The target is a PIN domain-containing protein from the archaeal family Sulfolobaceae. The site is a long, largely hydrophobic surface of helices and loops, and a 79-residue minibinder lies along it with both of its helices.

Target sequence: MDNLLKFSGFNISSSGSTVDTLILLYPKLINLACLYIFNMFAVISPSAFGKLKEILGSNKNYKFVITTLGVSFAIKSGIDIDSALDRGVIVRAFSHKPPKVGNLPQYESEAIMVAFELNALLIAEDKDVINKAKELGVNAIPIEELLASS

Starting binder: NEDEEEIREIMRYYREKRLEFLEELLEIIEDKKEEAESLAETSEDEDDIRKLERMISDLEALYEMVEESKEEIEEALAQ

Co-folded model of the target and the binder:
Amino acid sequence: MDNLLKFSGFNISSSGSTVDTLILLYPKLINLACLYIFNMFAVISPSAFGKLKEILGSNKNYKFVITTLGVSFAIKSGIDIDSALDRGVIVRAFSHKPPKVGNLPQYESEAIMVAFELNALLIAEDKDVINKAKELGVNAIPIEELLASS
Amino acid sequence: NEDEEEIREIMRYYREKRLEFLEELLEIIEDKKEEAESLAETSEDEDDIRKLERMISDLEALYEMVEESKEEIEEALAQ
């Protein structure tokens, strides 16, 4: 369960030192609005697992995510993800039965659906994955674009 | 196909949840802007008035940004 919907801290009484209260609350309100307007999570598609080290070293502001089917794919493919897990990458399954997205494999479909669920950036190398994610309204970019922006 | 329809239903669910959140956020922004406006009208402290006027301006800008994000979700839901 995420904490996306908690605004109860902003229902503060206007009694007392109300100017000071508003000044304290104001940055929290802006920060909360920015969390929903900007992507704070980045899901790493299995197509990008060959460059996990570069991805994790590139941007300090994202909470990076890989999916449970992504982990299974990495194990089956002999891709080392242990260092990413040690660095605190979040492992997340899709919260529903994962549908198949177009003709993509389930491990790519789950990455897209988790990115949609979290309102996250999707980082991928496979152009079919990027294109399909964009069709669904997911902000998807290739690794090159991620690295260029930092 | 059947998976496409399921995907649309899931997308609708999450878009509706985001819309609910943004609507609540707009209410909070407007409430705080109105509080700041009331305080600015009754204050005799010029420094406080200046701070409150800056806060009001920033909340107005924030309201527009949130409302723009809400409109994008509403357009996606209408397809």

The early turns of binder helix 1 meet the target around Pro99, Met113 and Phe116. The rest of that helix, together with helix 2, follows the target's stretch from Val19 to Ile37. Nothing here is measured in the lab: every structure is a prediction, and every effect is judged from the computed interface.

## Round 1: Lys32Phe

Binder Lys32, in helix 1, only grazes the target's Ile12, Leu22 and Leu25. The Lys32Phe variant is predicted to gain a great deal of affinity and becomes the running best. The ring settles against target Leu22, Leu25, Tyr26 and Leu29. This greasy patch probably rewards a broad nonpolar face that can be buried without the cost of desolvating a charge.

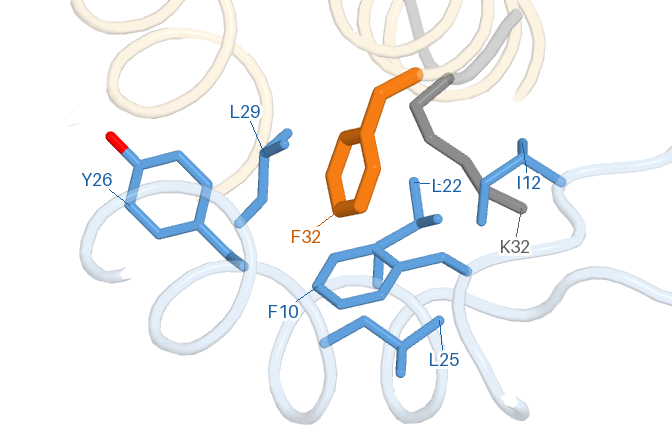
Lys32Phe, with the old side chain gray, the new one orange, and target residues including Leu22, Leu25, Tyr26 and Leu29 blue. Here and below, any dashes link polar atoms that lie close in one sampled model; some don't hold up in repeat predictions, and the text doesn't count them.

## Round 2: Leu25Ala

The binder's Leu25, midway along helix 1, rests on target Ala33. If Leu25Ala is introduced, predicted binding weakens sharply, so leucine stays. Alanine merely brushes target Ile37, and binder Ile29 comes off target Leu29. Opposite something as small as Ala33, the binder likely has to supply the bulk, and a methyl group falls short.

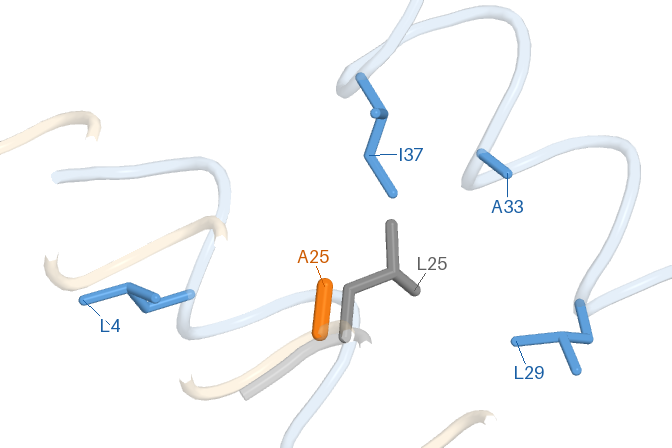
Leu25Ala beside target Leu29, Ala33 and Ile37.

## Round 3: Phe21Ala

Phe21 in binder helix 1 touches the target's Met1, Leu4, Leu32 and Tyr36. The modelled complex with the Phe21Ala variant is tighter than the running best, and the mutation is carried forward. Alanine sits against target Leu5 and Tyr36, and binder Leu22 now reaches Tyr36 too. The ring may have been crowding this spot, so that removing it lets the neighbouring residues seat better.

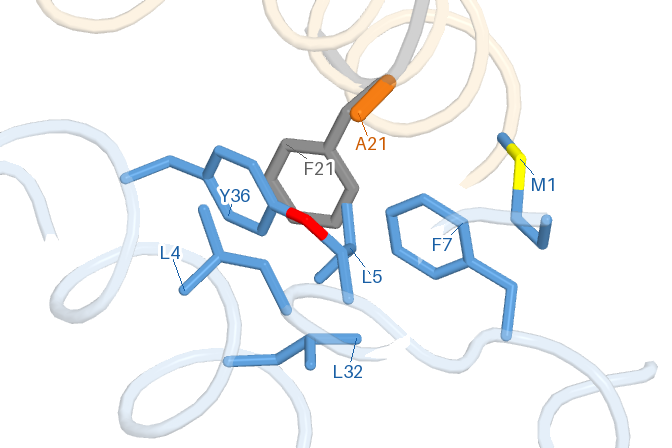
Phe21Ala among target Met1, Leu4, Leu5, Leu32 and Tyr36.

## Round 4: Val66Leu

The binder is altered by Val66Leu in helix 2, where valine just skims target Ile37. Its predicted grip is about the same, and valine is kept. Leucine does lie against target Ala33 and Ile37, but extra packing toward the end of this helix apparently adds little.

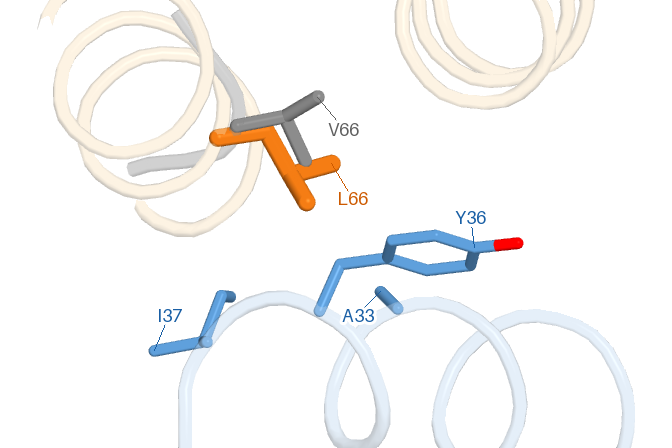
Val66Leu near target Ala33, Tyr36 and Ile37.

## Round 5: Leu62Gln

Leu62, also in binder helix 2, leans on target Ala33. With Leu62Gln, the binder ends up binding worse in the prediction, and the mutation is dropped. Glutamine touches target Ile30 and Ala33, while binder Met65 loses target Ile37. The likely cost is an amide placed among side chains that cannot hydrogen-bond to it.

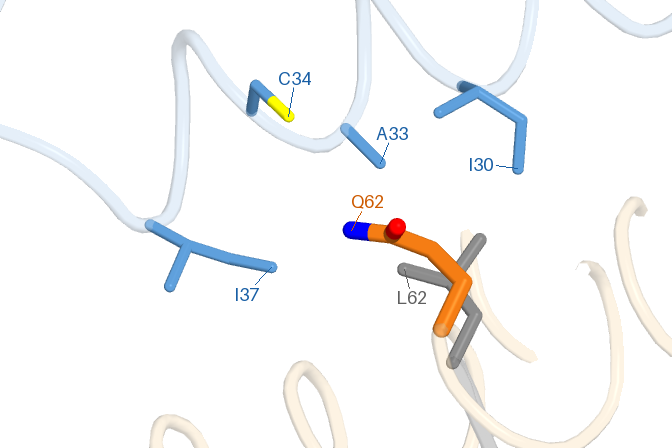
Leu62Gln facing target Ile30, Ala33, Cys34 and Ile37.

## Round 6: Asp48Lys

Binder Asp48, early in helix 2, lies against target Val19. The Asp48Lys variant is expected to keep roughly the affinity of the running best and is not adopted. Lysine makes the same contact, which suggests that the sign of the charge matters little here.

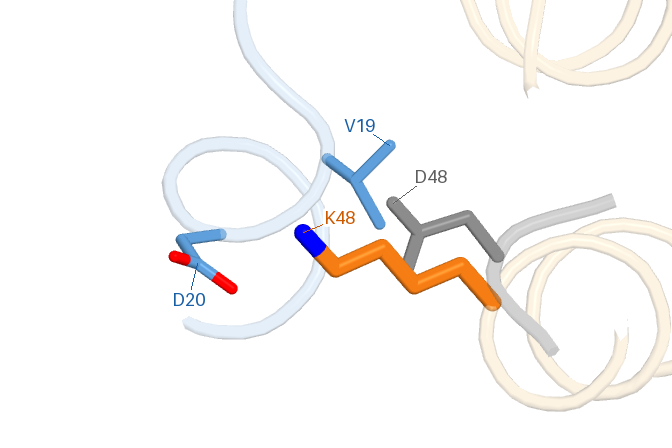
Asp48Lys next to target Val19 and Asp20.

## Round 7: Leu52Arg

A turn further along, binder Leu52 also touches target Val19. If Leu52Arg is introduced, binding is predicted to weaken, so the running best stands. Arginine contacts target Ile23 instead. Over on helix 1, binder Glu35 loses target Ser17, and binder Leu39 loses target Thr18 and Leu22. A long, charged side chain seems to unsettle the packing of both helices at this end.

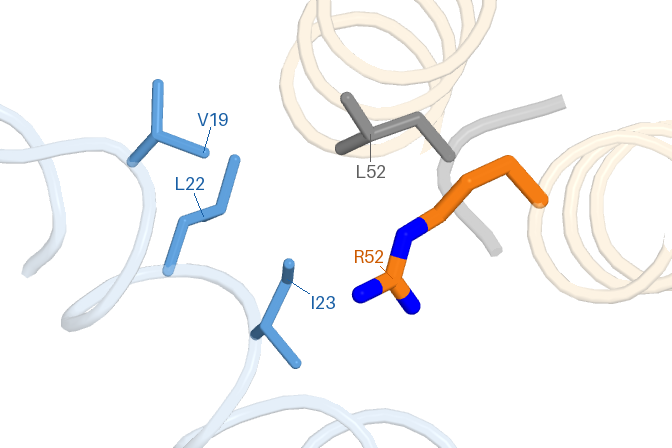
Leu52Arg with target Val19, Leu22 and Ile23.

## Round 8: Phe32Trp

In the running best, binder Phe32 nestles among target Ile12, Leu22, Leu25, Tyr26 and Leu29. The complex with the Phe32Trp variant is computed to be about as tight, and phenylalanine remains. Tryptophan keeps those partners and hydrogen-bonds to the backbone of target Phe10, but binder Ile29 and Leu39 lose target Leu29 and Thr18, respectively. The gains and losses plausibly cancel.

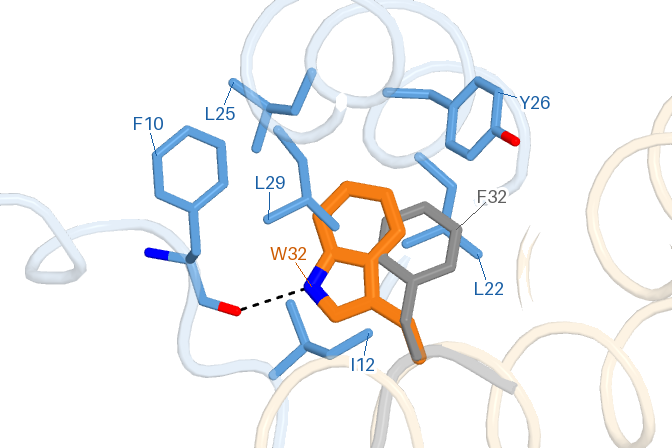
Phe32Trp amid target Phe10, Ile12, Leu22, Leu25, Tyr26 and Leu29.

## Round 9: Glu2Arg

Glu2Arg alters the start of binder helix 1, where glutamate has no lasting contact with the target. The modelled grip stays much as it was, and the mutation is set aside. Arginine finds no steady partner either. Binder Asp3 lets go of target Pro99 and the Lys100 backbone, hinting that those contacts are dispensable.

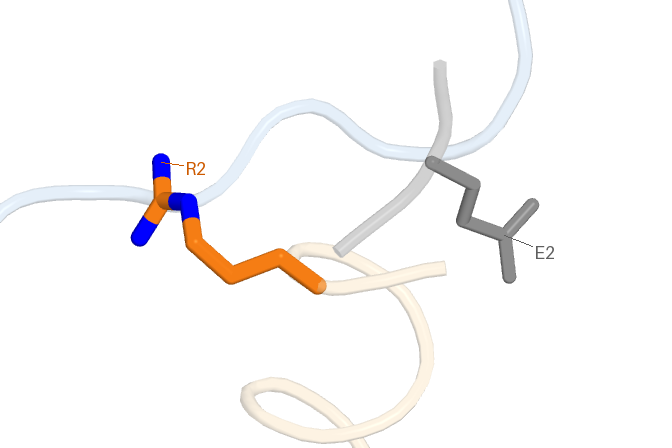
Glu2Arg, with the old binder laid onto the new pose and no target residue near enough to draw.

## Round 10: Leu25Phe

Binder Leu25 now touches target Phe7 as well as Ala33. As for Leu25Phe, the binder ends up with far worse predicted binding, and leucine again stays. The ring reaches target Leu29, Leu32 and Ala33, but the binder's Ile7, Ile28 and Ile29 lose target Leu136, Phe7 and Leu29, respectively. Taken with the alanine result, this looks like a size requirement: alanine underfills the space, while a rigid ring disturbs its neighbours.

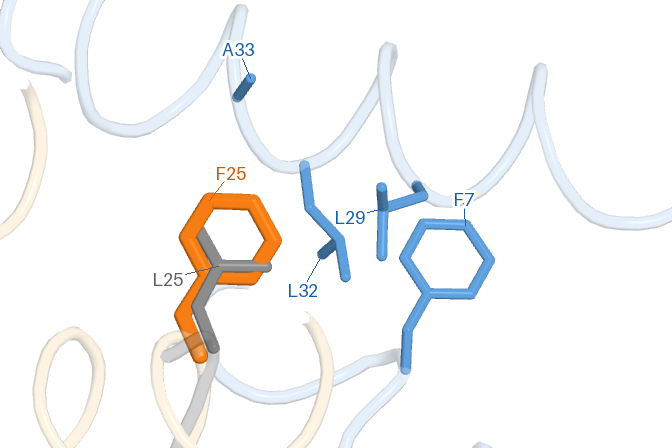
Leu25Phe against target Phe7, Leu29, Leu32 and Ala33.

## Round 11: Ile7Leu

Ile7, early in binder helix 1, contacts target Pro99, Val101 and Leu136. The Ile7Leu variant is predicted to gain affinity and becomes the running best. Leucine keeps Pro99 and Val101 and trades Leu136 for target Met113, which binder Met11 now touches too. Binder Ile10 picks up target His96, and binder Tyr14 moves its hydrogen bond from His96 to target Ser95. Since the side chain's size is unchanged, shape is the likely cause: branching farther from the backbone may fit this hollow better.

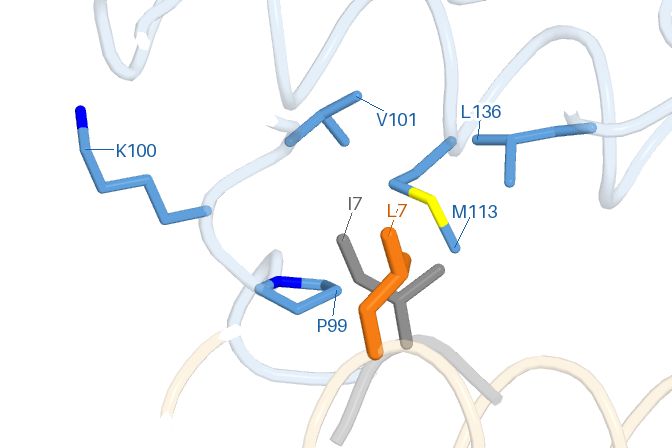
Ile7Leu among target Pro99, Val101, Met113 and Leu136.

## Round 12: Glu4Asp

Glu4 in binder helix 1 makes no persistent target contact. If Glu4Asp is introduced, computed binding stays about the same, and glutamate is retained. Aspartate is equally unengaged, so shortening the side chain while keeping its charge presumably goes unfelt at the interface.

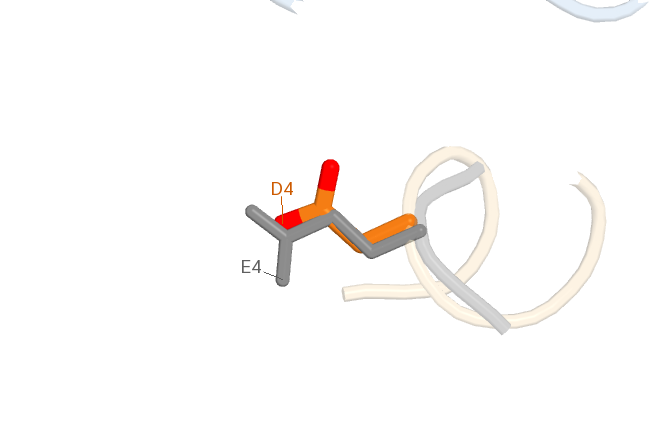
Glu4Asp, with no target residue close enough to show.

## Round 13: Tyr14Ile

Tyr14 in binder helix 1 lies against target Phe94, Phe116 and Glu117 and hydrogen-bonds to Ser95. The modelled Tyr14Ile complex is about as tight as the running best, which keeps its tyrosine. Isoleucine holds on to Phe94 and Phe116 but gives up the polar partners, while binder Tyr13 gains target His96. Covering the target's aromatic rings may matter more here than the hydrogen bond.

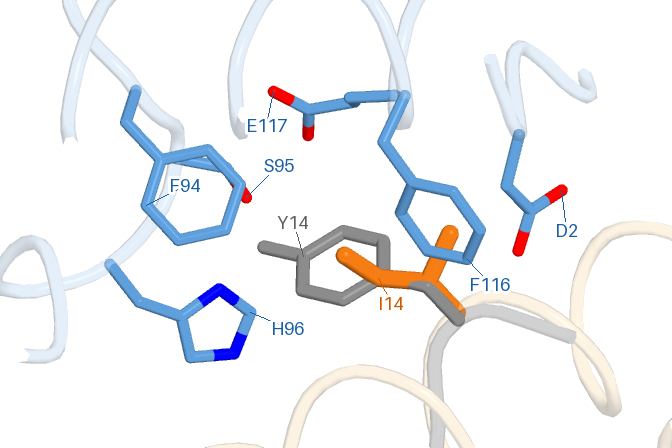
Tyr14Ile beside target Phe94, Ser95, His96, Phe116 and Glu117.

## Round 14: Glu2Asn

The binder is altered by Glu2Asn, at a glutamate that still has no stable target partner. Its predicted grip is essentially unchanged, and the mutation is not kept. Asparagine does not engage the target either, and binder Ile10 slips off target His96 at no evident cost. As with arginine, the position appears to lie outside the interface.

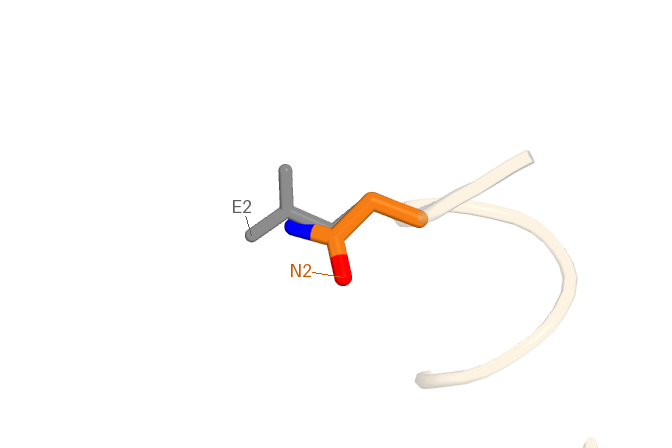
Glu2Asn, with no target residue within drawing range.

## Round 15: Asp48Val

Binder Asp48 still rests on target Val19. With Asp48Val, the binder is expected to end up binding about as well as before, so aspartate stays. Valine also touches Val19. Acidic, basic and nonpolar side chains all fare alike, probably because this contact sits at the exposed rim.

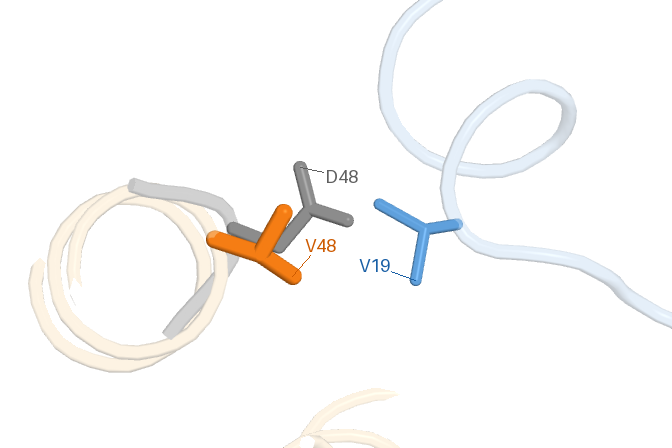
Asp48Val alongside target Val19.

## Round 16: Arg18Lys

Arg18 in binder helix 1 stretches across target Tyr36 and Asn119. The Arg18Lys variant is predicted to keep about the same affinity and is not carried forward. Lysine turns instead to target Phe116, lying against it and hydrogen-bonding to its backbone. A flexible cation seems to have comparable options here.

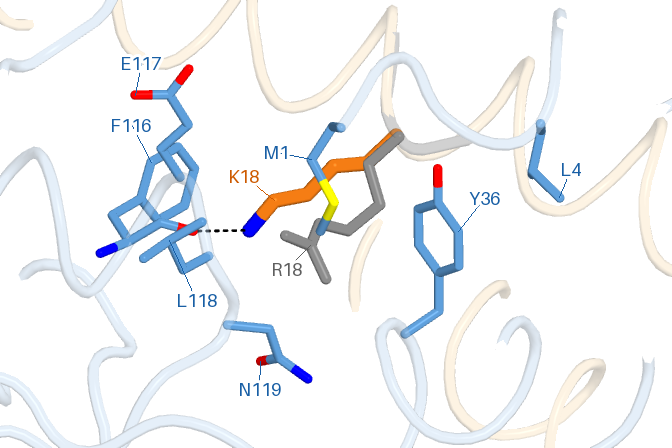
Arg18Lys near target Tyr36, Phe116 and Asn119.

## The resulting design

The overall best comes from round 11 and combines Lys32Phe, Phe21Ala and Ile7Leu. It is predicted to bind far better than the starting design, and its interface is modelled with confidence.

Final binder: NEDEEELREIMRYYREKRLEALEELLEIIEDFKEEAESLAETSEDEDDIRKLERMISDLEALYEMVEESKEEIEEALAQ

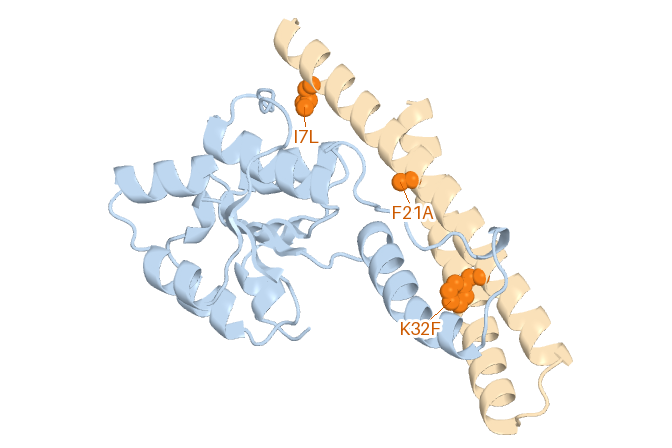
The whole final complex, with the target pale blue, the binder pale orange, and the Ile7Leu, Phe21Ala and Lys32Phe side chains as orange spheres.

## What this target wants

The predictions favor a long hydrophobic face with carefully matched side-chain sizes. Binder position 32 does well with an aromatic ring, phenylalanine or tryptophan, against target Leu22, Leu25, Tyr26 and Leu29. Position 25 prefers leucine opposite target Ala33, position 21 alanine over phenylalanine beside target Tyr36, and position 7 leucine over isoleucine near target Pro99, Val101 and Met113. On helix 2, the predictions favor keeping the leucines at 52 and 62.

There is more latitude at binder position 14, where tyrosine or isoleucine covers target Phe94 and Phe116, and at 18, which accepts arginine or lysine. The mutations tried at 2, 4 and 48 make little difference. The predictions argue against shrinking or enlarging binder Leu25, putting polar or charged groups at 52 or 62, and assuming that an added contact or hydrogen bond is a gain without checking what its neighbours give up.